A phenylalanine on one strand of an opacity protein from Prevotellaceae lay amid the site studied here, surrounded by leucines, valines, glycines and other phenylalanines, with a few polar side chains in nearby loops. The binder was a 64-residue minibinder with three helices. All structures and binding effects described here were inferred by computation, and none was observed experimentally.

The target, possibly one domain of the full protein: MKKLFMTLVIAMMAVCAQAQVYLGGTVGIASIGSQGGDDETSFKFLPEIGYNLNNSWAIGTTIGYRKGTFSMLNNKLSNANDVKAFEISPYARWTFYHSKMVNVFLDMGLGFASGEANHVDFTAFNVGVQPGVAVNLSKHFTFVGKVGFLGYEEMNPEGDNNNTHAFGFDVNGNNVQFGLYYNF

The starting binder: DDDDDDDDKEILRLFLRLAEKPAKSNGSASPGLDILLEIAAAPTDSEKERIRIFKRSVESLLSS

In the starting model, binder residues I11, F15 and L18 of helix 1 lay along a target patch that included F141, F178 and L180. Binder I35, L36 and I39 of helix 2, along with F15 and helix 3's F54, gathered around that phenylalanine, target F143. Each round was compared with the parent, meaning the best design up to that point.

Computationally, the binder carrying F15L/A40D bound far less favorably than the parent. Binder F15 had rested on target F143, F178, G179 and L180, and binder A40 on target V102. The variant could not be placed reliably. Shrinking the ring and setting a charge against a valine were both plausible costs, but the pairing left them unseparated.

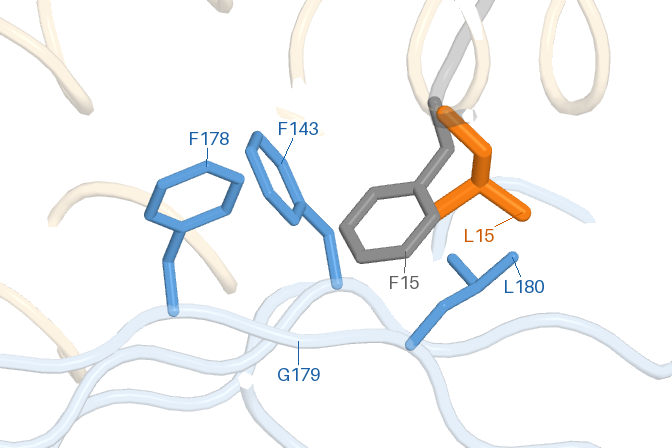
F15L, overlaid on the parent's pose near target F143, F178, G179 and L180, with the old side chain gray, the new one orange and target residues blue. Throughout, dashed lines are the polar contacts of just the one model drawn; some don't hold up in repeat predictions, and the text doesn't count them.

With S30I in place, predicted binding fell sharply. Binder S30, in helix 2, had only grazed target V176 and F178, and isoleucine found no lasting contact. Binder L36 also lost target G145, and binder I39 lost target L137 and F143, suggesting that the branched side chain disturbed how the helix sat.

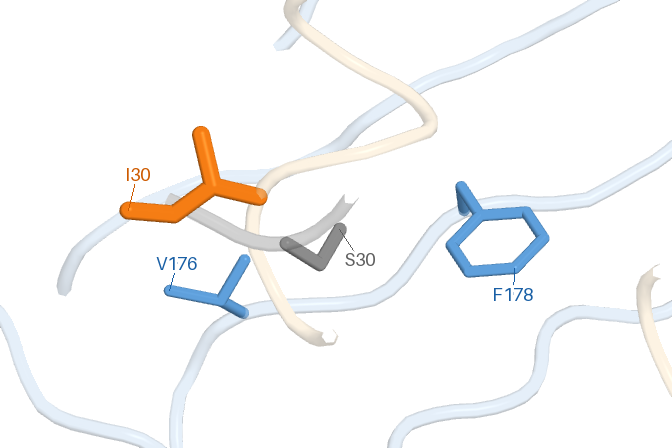
S30I beside target V176 and F178.

The next round brought L36F/R50Q, and predicted affinity worsened greatly. Binder L36 had nestled among target V133, V135, F143, V144 and G145, while binder R50, in helix 3, had touched target M101 and hydrogen-bonded to the backbone of target N136. The binder now sat differently, with F36 on target L106 and V129 and Q50 on target W94 and F96. Either substitution could have dislodged it.

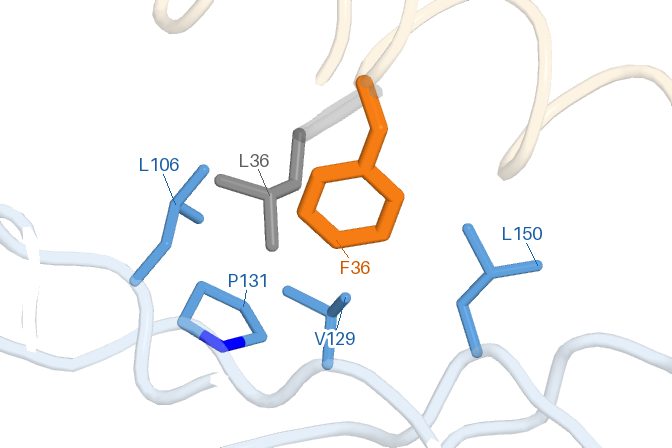
L36F, with the parent overlaid on the variant's pose, near target L106, V129, P131 and L150.

G27Q/E47P produced looser modelled binding than the parent. Binder G27, in a loop, had brushed target N172 and G173, whereas glutamine made no stable contact. In helix 3, binder position 47 moved from target S138 to M101, and binder R50 lost its hydrogen bond to target N136. Losing glycine's flexibility or putting proline in a helix could each have been responsible.

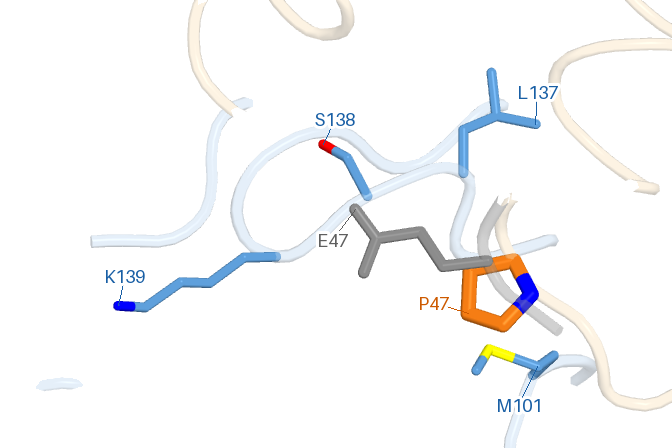
E47P near target M101, L137, S138 and K139.

The binder carrying P22L was computed to bind more favorably, and it became the parent. This helix 1 position traded target I29 for F178, whose ring suited leucine's hydrophobic side chain. Binder A29 also gained target F178 and a backbone hydrogen bond with target I29, and binder N26 bonded to target T41, although binder L36 lost target G145. Removing proline probably let the surrounding backbone settle differently.

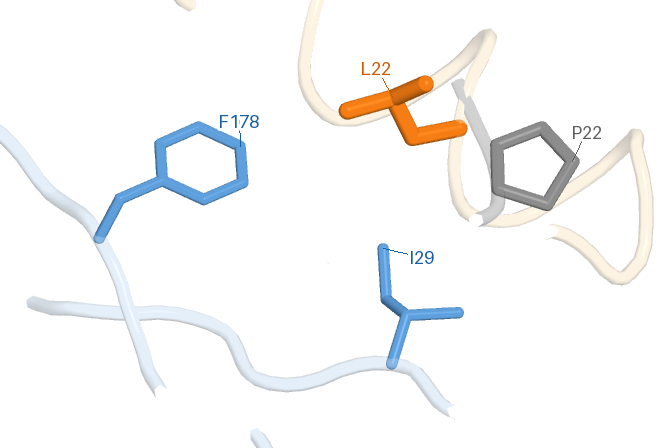
P22L, with the earlier binder overlaid on the variant's pose, near target I29 and F178.

With A23I in place, predicted binding stayed about level, so the P22L parent was kept. Binder A23, in helix 1, now lay against target F43. Isoleucine held that contact and added target I29, while binder N26 packed against target T41. There was apparently room for more bulk here, but no clear reward.

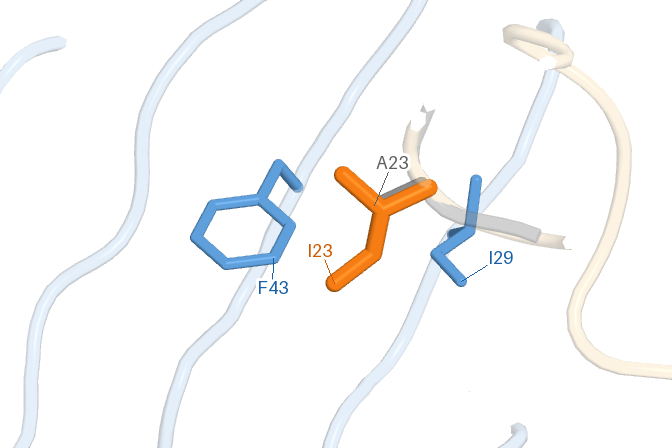
A23I beside target I29 and F43.

Next came E47Q, and predicted affinity was roughly maintained. The binder's glutamate had touched target S138, and the neutral amide reached target M101 and L137 as well, while binder N26 lost its hydrogen bond to target T41. The negative charge seemed dispensable, but the parent was not replaced.

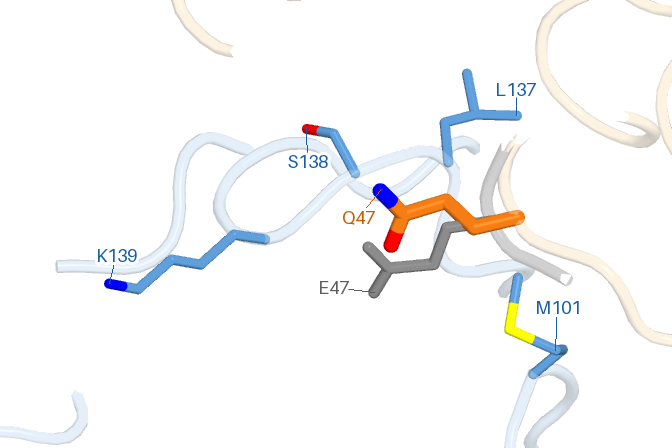
E47Q near target M101, L137, S138 and K139.

D45N produced about equivalent modelled binding and was not carried forward. Both side chains, in the binder loop before helix 3, leaned on target K100. A salt bridge there in the starting design was already absent in the parent, which may explain why removing the charge mattered so little.

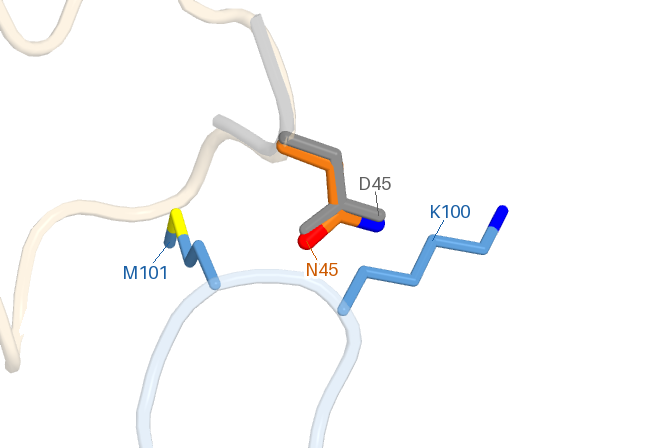
D45N beside target K100 and M101.

Computationally, the binder carrying E47R bound comparably to the parent, which again stayed. Arginine kept target S138 and added L137 and K139, while the bond from binder N26 to target T41 disappeared. Negative, neutral and positive side chains had now fared alike, suggesting that charge counted for little at position 47.

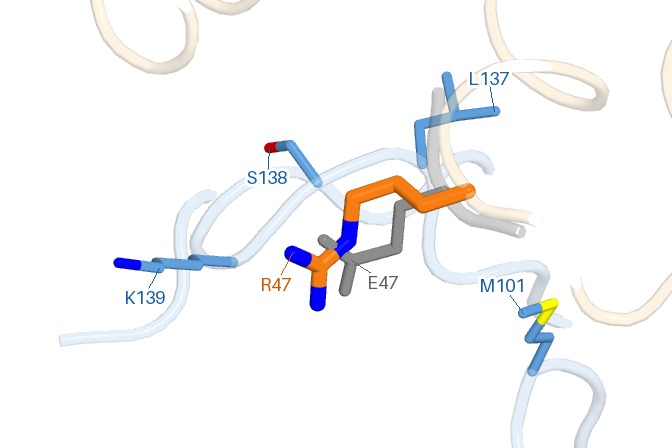
E47R near target M101, L137, S138 and K139.

With L36G in place, predicted binding dropped steeply. Binder L36 had covered target V133, V135, F143 and V144, but glycine only skimmed V135 and F143. Binder I35 and I39 also lost target F143, and binder A40 lost target V102. The leucine appeared to anchor helix 2, though glycine may also have weakened the helix itself.

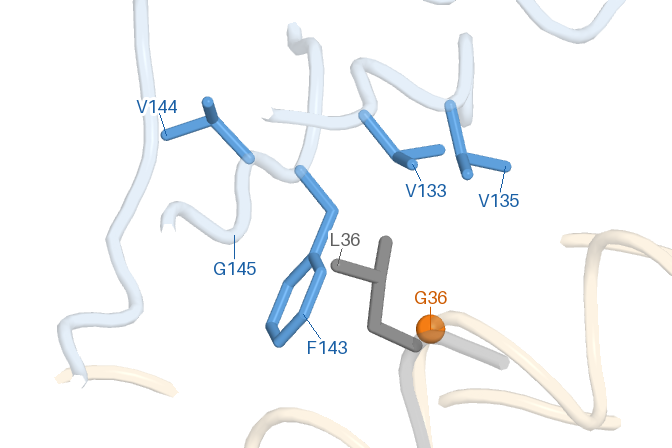
L36G against target V133, V135, F143, V144 and G145.

A29L/L33W followed, and predicted affinity worsened markedly. In helix 2, binder L29 kept target V176 but lost alanine's contact with target F178 and its backbone bond to target I29. Binder L33 had touched target G145 and V176, whereas tryptophan spread over V133, G145, K146 and V147 and bonded to the backbone of Q177. Binder I39 lost target F143. The added bulk may have pried the helix away, through either substitution or both.

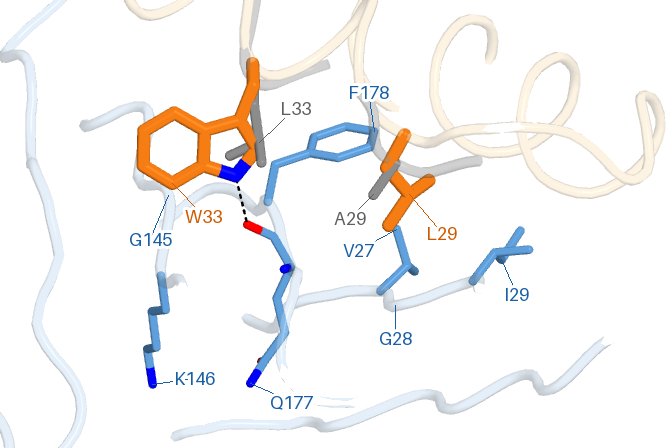
A29L/L33W near target V27, G28, I29, G145, K146, Q177 and F178.

S28I produced much looser modelled binding than the parent. Binder S28, in the loop before helix 2, had made only glancing contact with target I29 and A30, yet the variant had no dependable pose. The contacts did not explain this, though the loop may have needed a small or polar residue.

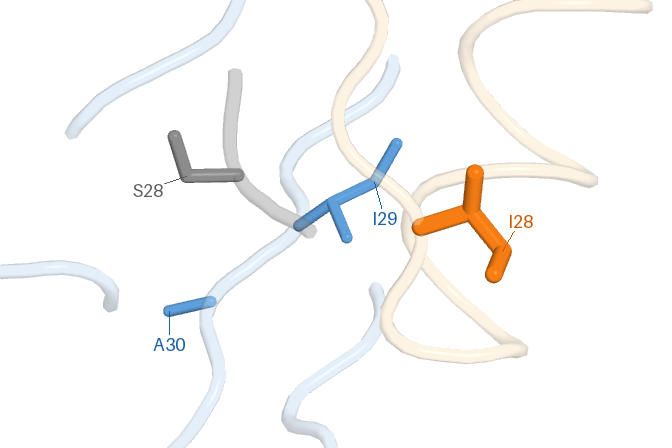
S28I, overlaid on the parent's pose, near target I29 and A30.

The binder carrying L36F/A40Q was computed to bind far less favorably. Binder L36 had fitted against target F143 and nearby valines, and binder A40 against target V102. With both enlarged, no reliable placement emerged. Crowding beneath helix 2 was a reasonable guess, but neither substitution was tested alone.

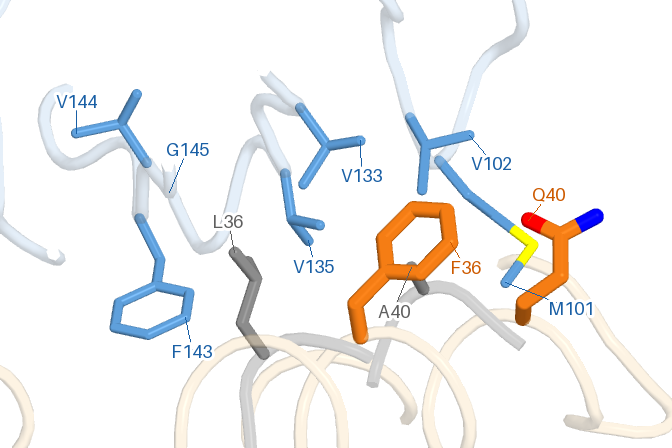
L36F/A40Q near target M101, V102, V133, V135 and F143.

With S28L/L33N in place, predicted binding fell a long way. The light touch of binder S28 on target I29 and A30, and the packing of binder L33 on target G145 and V176, gave way to an uncertain pose. Bulk at position 28 echoed S28I, but a polar amide on a nonpolar surface could also have hurt.

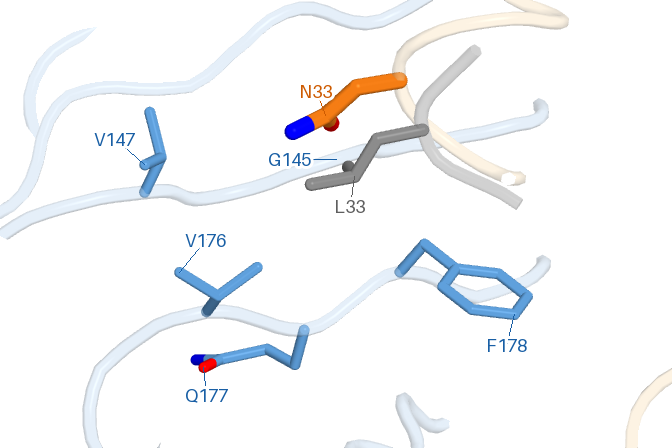
L33N near target G145, V147, V176, Q177 and F178.

The next pair was G27V/L36M, and predicted affinity worsened severely. Binder V27, like the glycine, only brushed target I29 and S31. Binder M36 kept all of leucine's partners and added target G145, and binder N26 packed against target T41. However, binder I39 lost target F143 and binder A40 lost target V102. A stiffer loop or a longer side chain at 36 may have shifted helix 2.

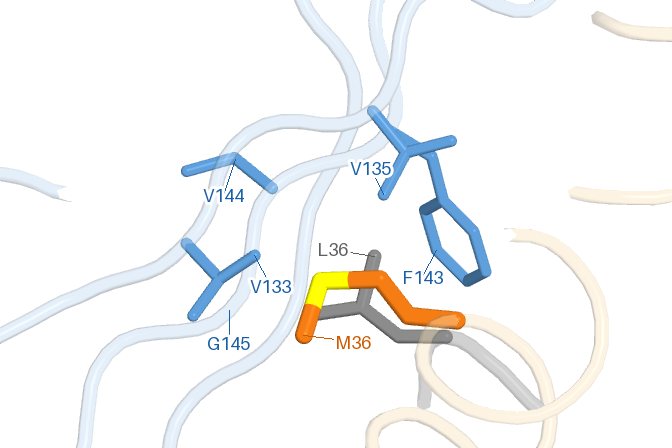
L36M against target V133, V135, F143, V144 and G145.

A40G produced far looser modelled binding than the parent. The binder's alanine had sat on target V102, whereas glycine scarcely reached V102 and V135, and binder I51 lost target L137. That methyl group probably supplied both close packing and helix stability. Together with the paired A40D and A40Q results, this suggested a small nonpolar niche.

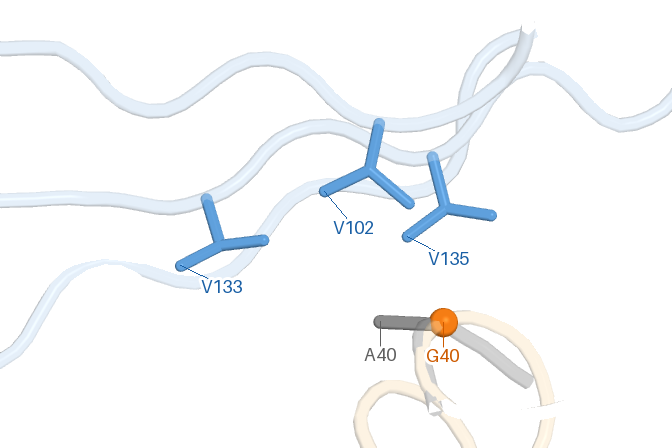
A40G near target V102, V133 and V135.

Computationally, the binder carrying S25D/E47Y bound more favorably, and it became the parent. Binder position 25, in helix 1, had no lasting target contact before or after. Binder Y47 extended glutamate's contact with target S138 to M101, N136, L137 and K139, while binder N26 lost its bond to target T41. The broad ring plausibly covered these residues better than the other side chains tried there, although a contribution from S25D could not be excluded.

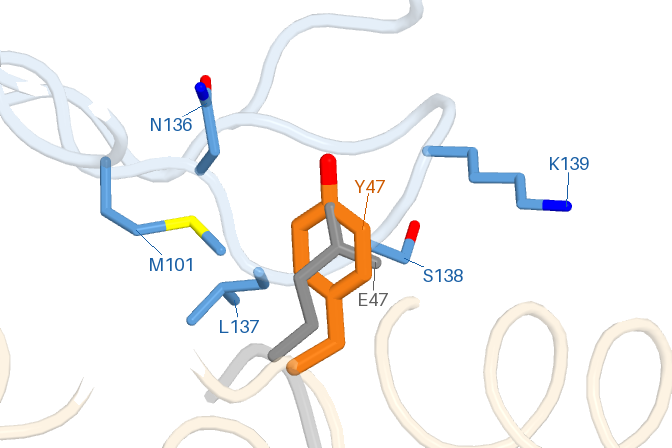
E47Y near target M101, N136, L137, S138 and K139.

The best design overall carried P22L/S25D/E47Y. It was predicted to bind far better than the starting binder, with a confidently modelled interface.

Its sequence: DDDDDDDDKEILRLFLRLAEKLAKDNGSASPGLDILLEIAAAPTDSYKERIRIFKRSVESLLSS

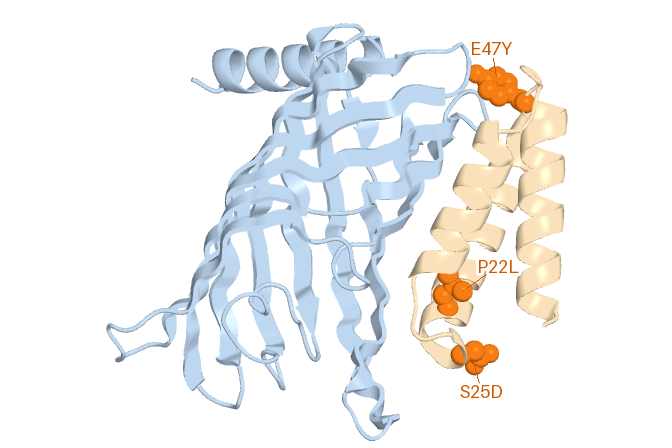
The final complex, with the target pale blue, the binder pale orange and the side chains that differ from the start as orange spheres.

The predictions favored hydrophobic side chains fitted closely to the target's strands. Binder F15, I35, L36, I39 and F54 surrounded target F143, and binder F15, L18, L22 and A29 covered target F178. Single substitutions supported leucine over proline at binder position 22, and leucine at 36 and alanine at 40 over glycine. Tyrosine at binder position 47, tested only alongside S25D, suited the target stretch from N136 to K139. At the rim, binder D4 formed a salt bridge with target K139 and binder D8 a hydrogen bond with target S138, though neither was varied. Charge at binder positions 45 and 47 mattered little.

The predictions disfavored glycine on the binding face of helix 2 and larger side chains across binder positions 27 to 30, where G27 and A29 made backbone hydrogen bonds with the target. That evidence was direct at 28 and 30 but came only from pairs at 27 and 29. Above all, they disfavored new contacts that came at the expense of helix 2's seat on target F143.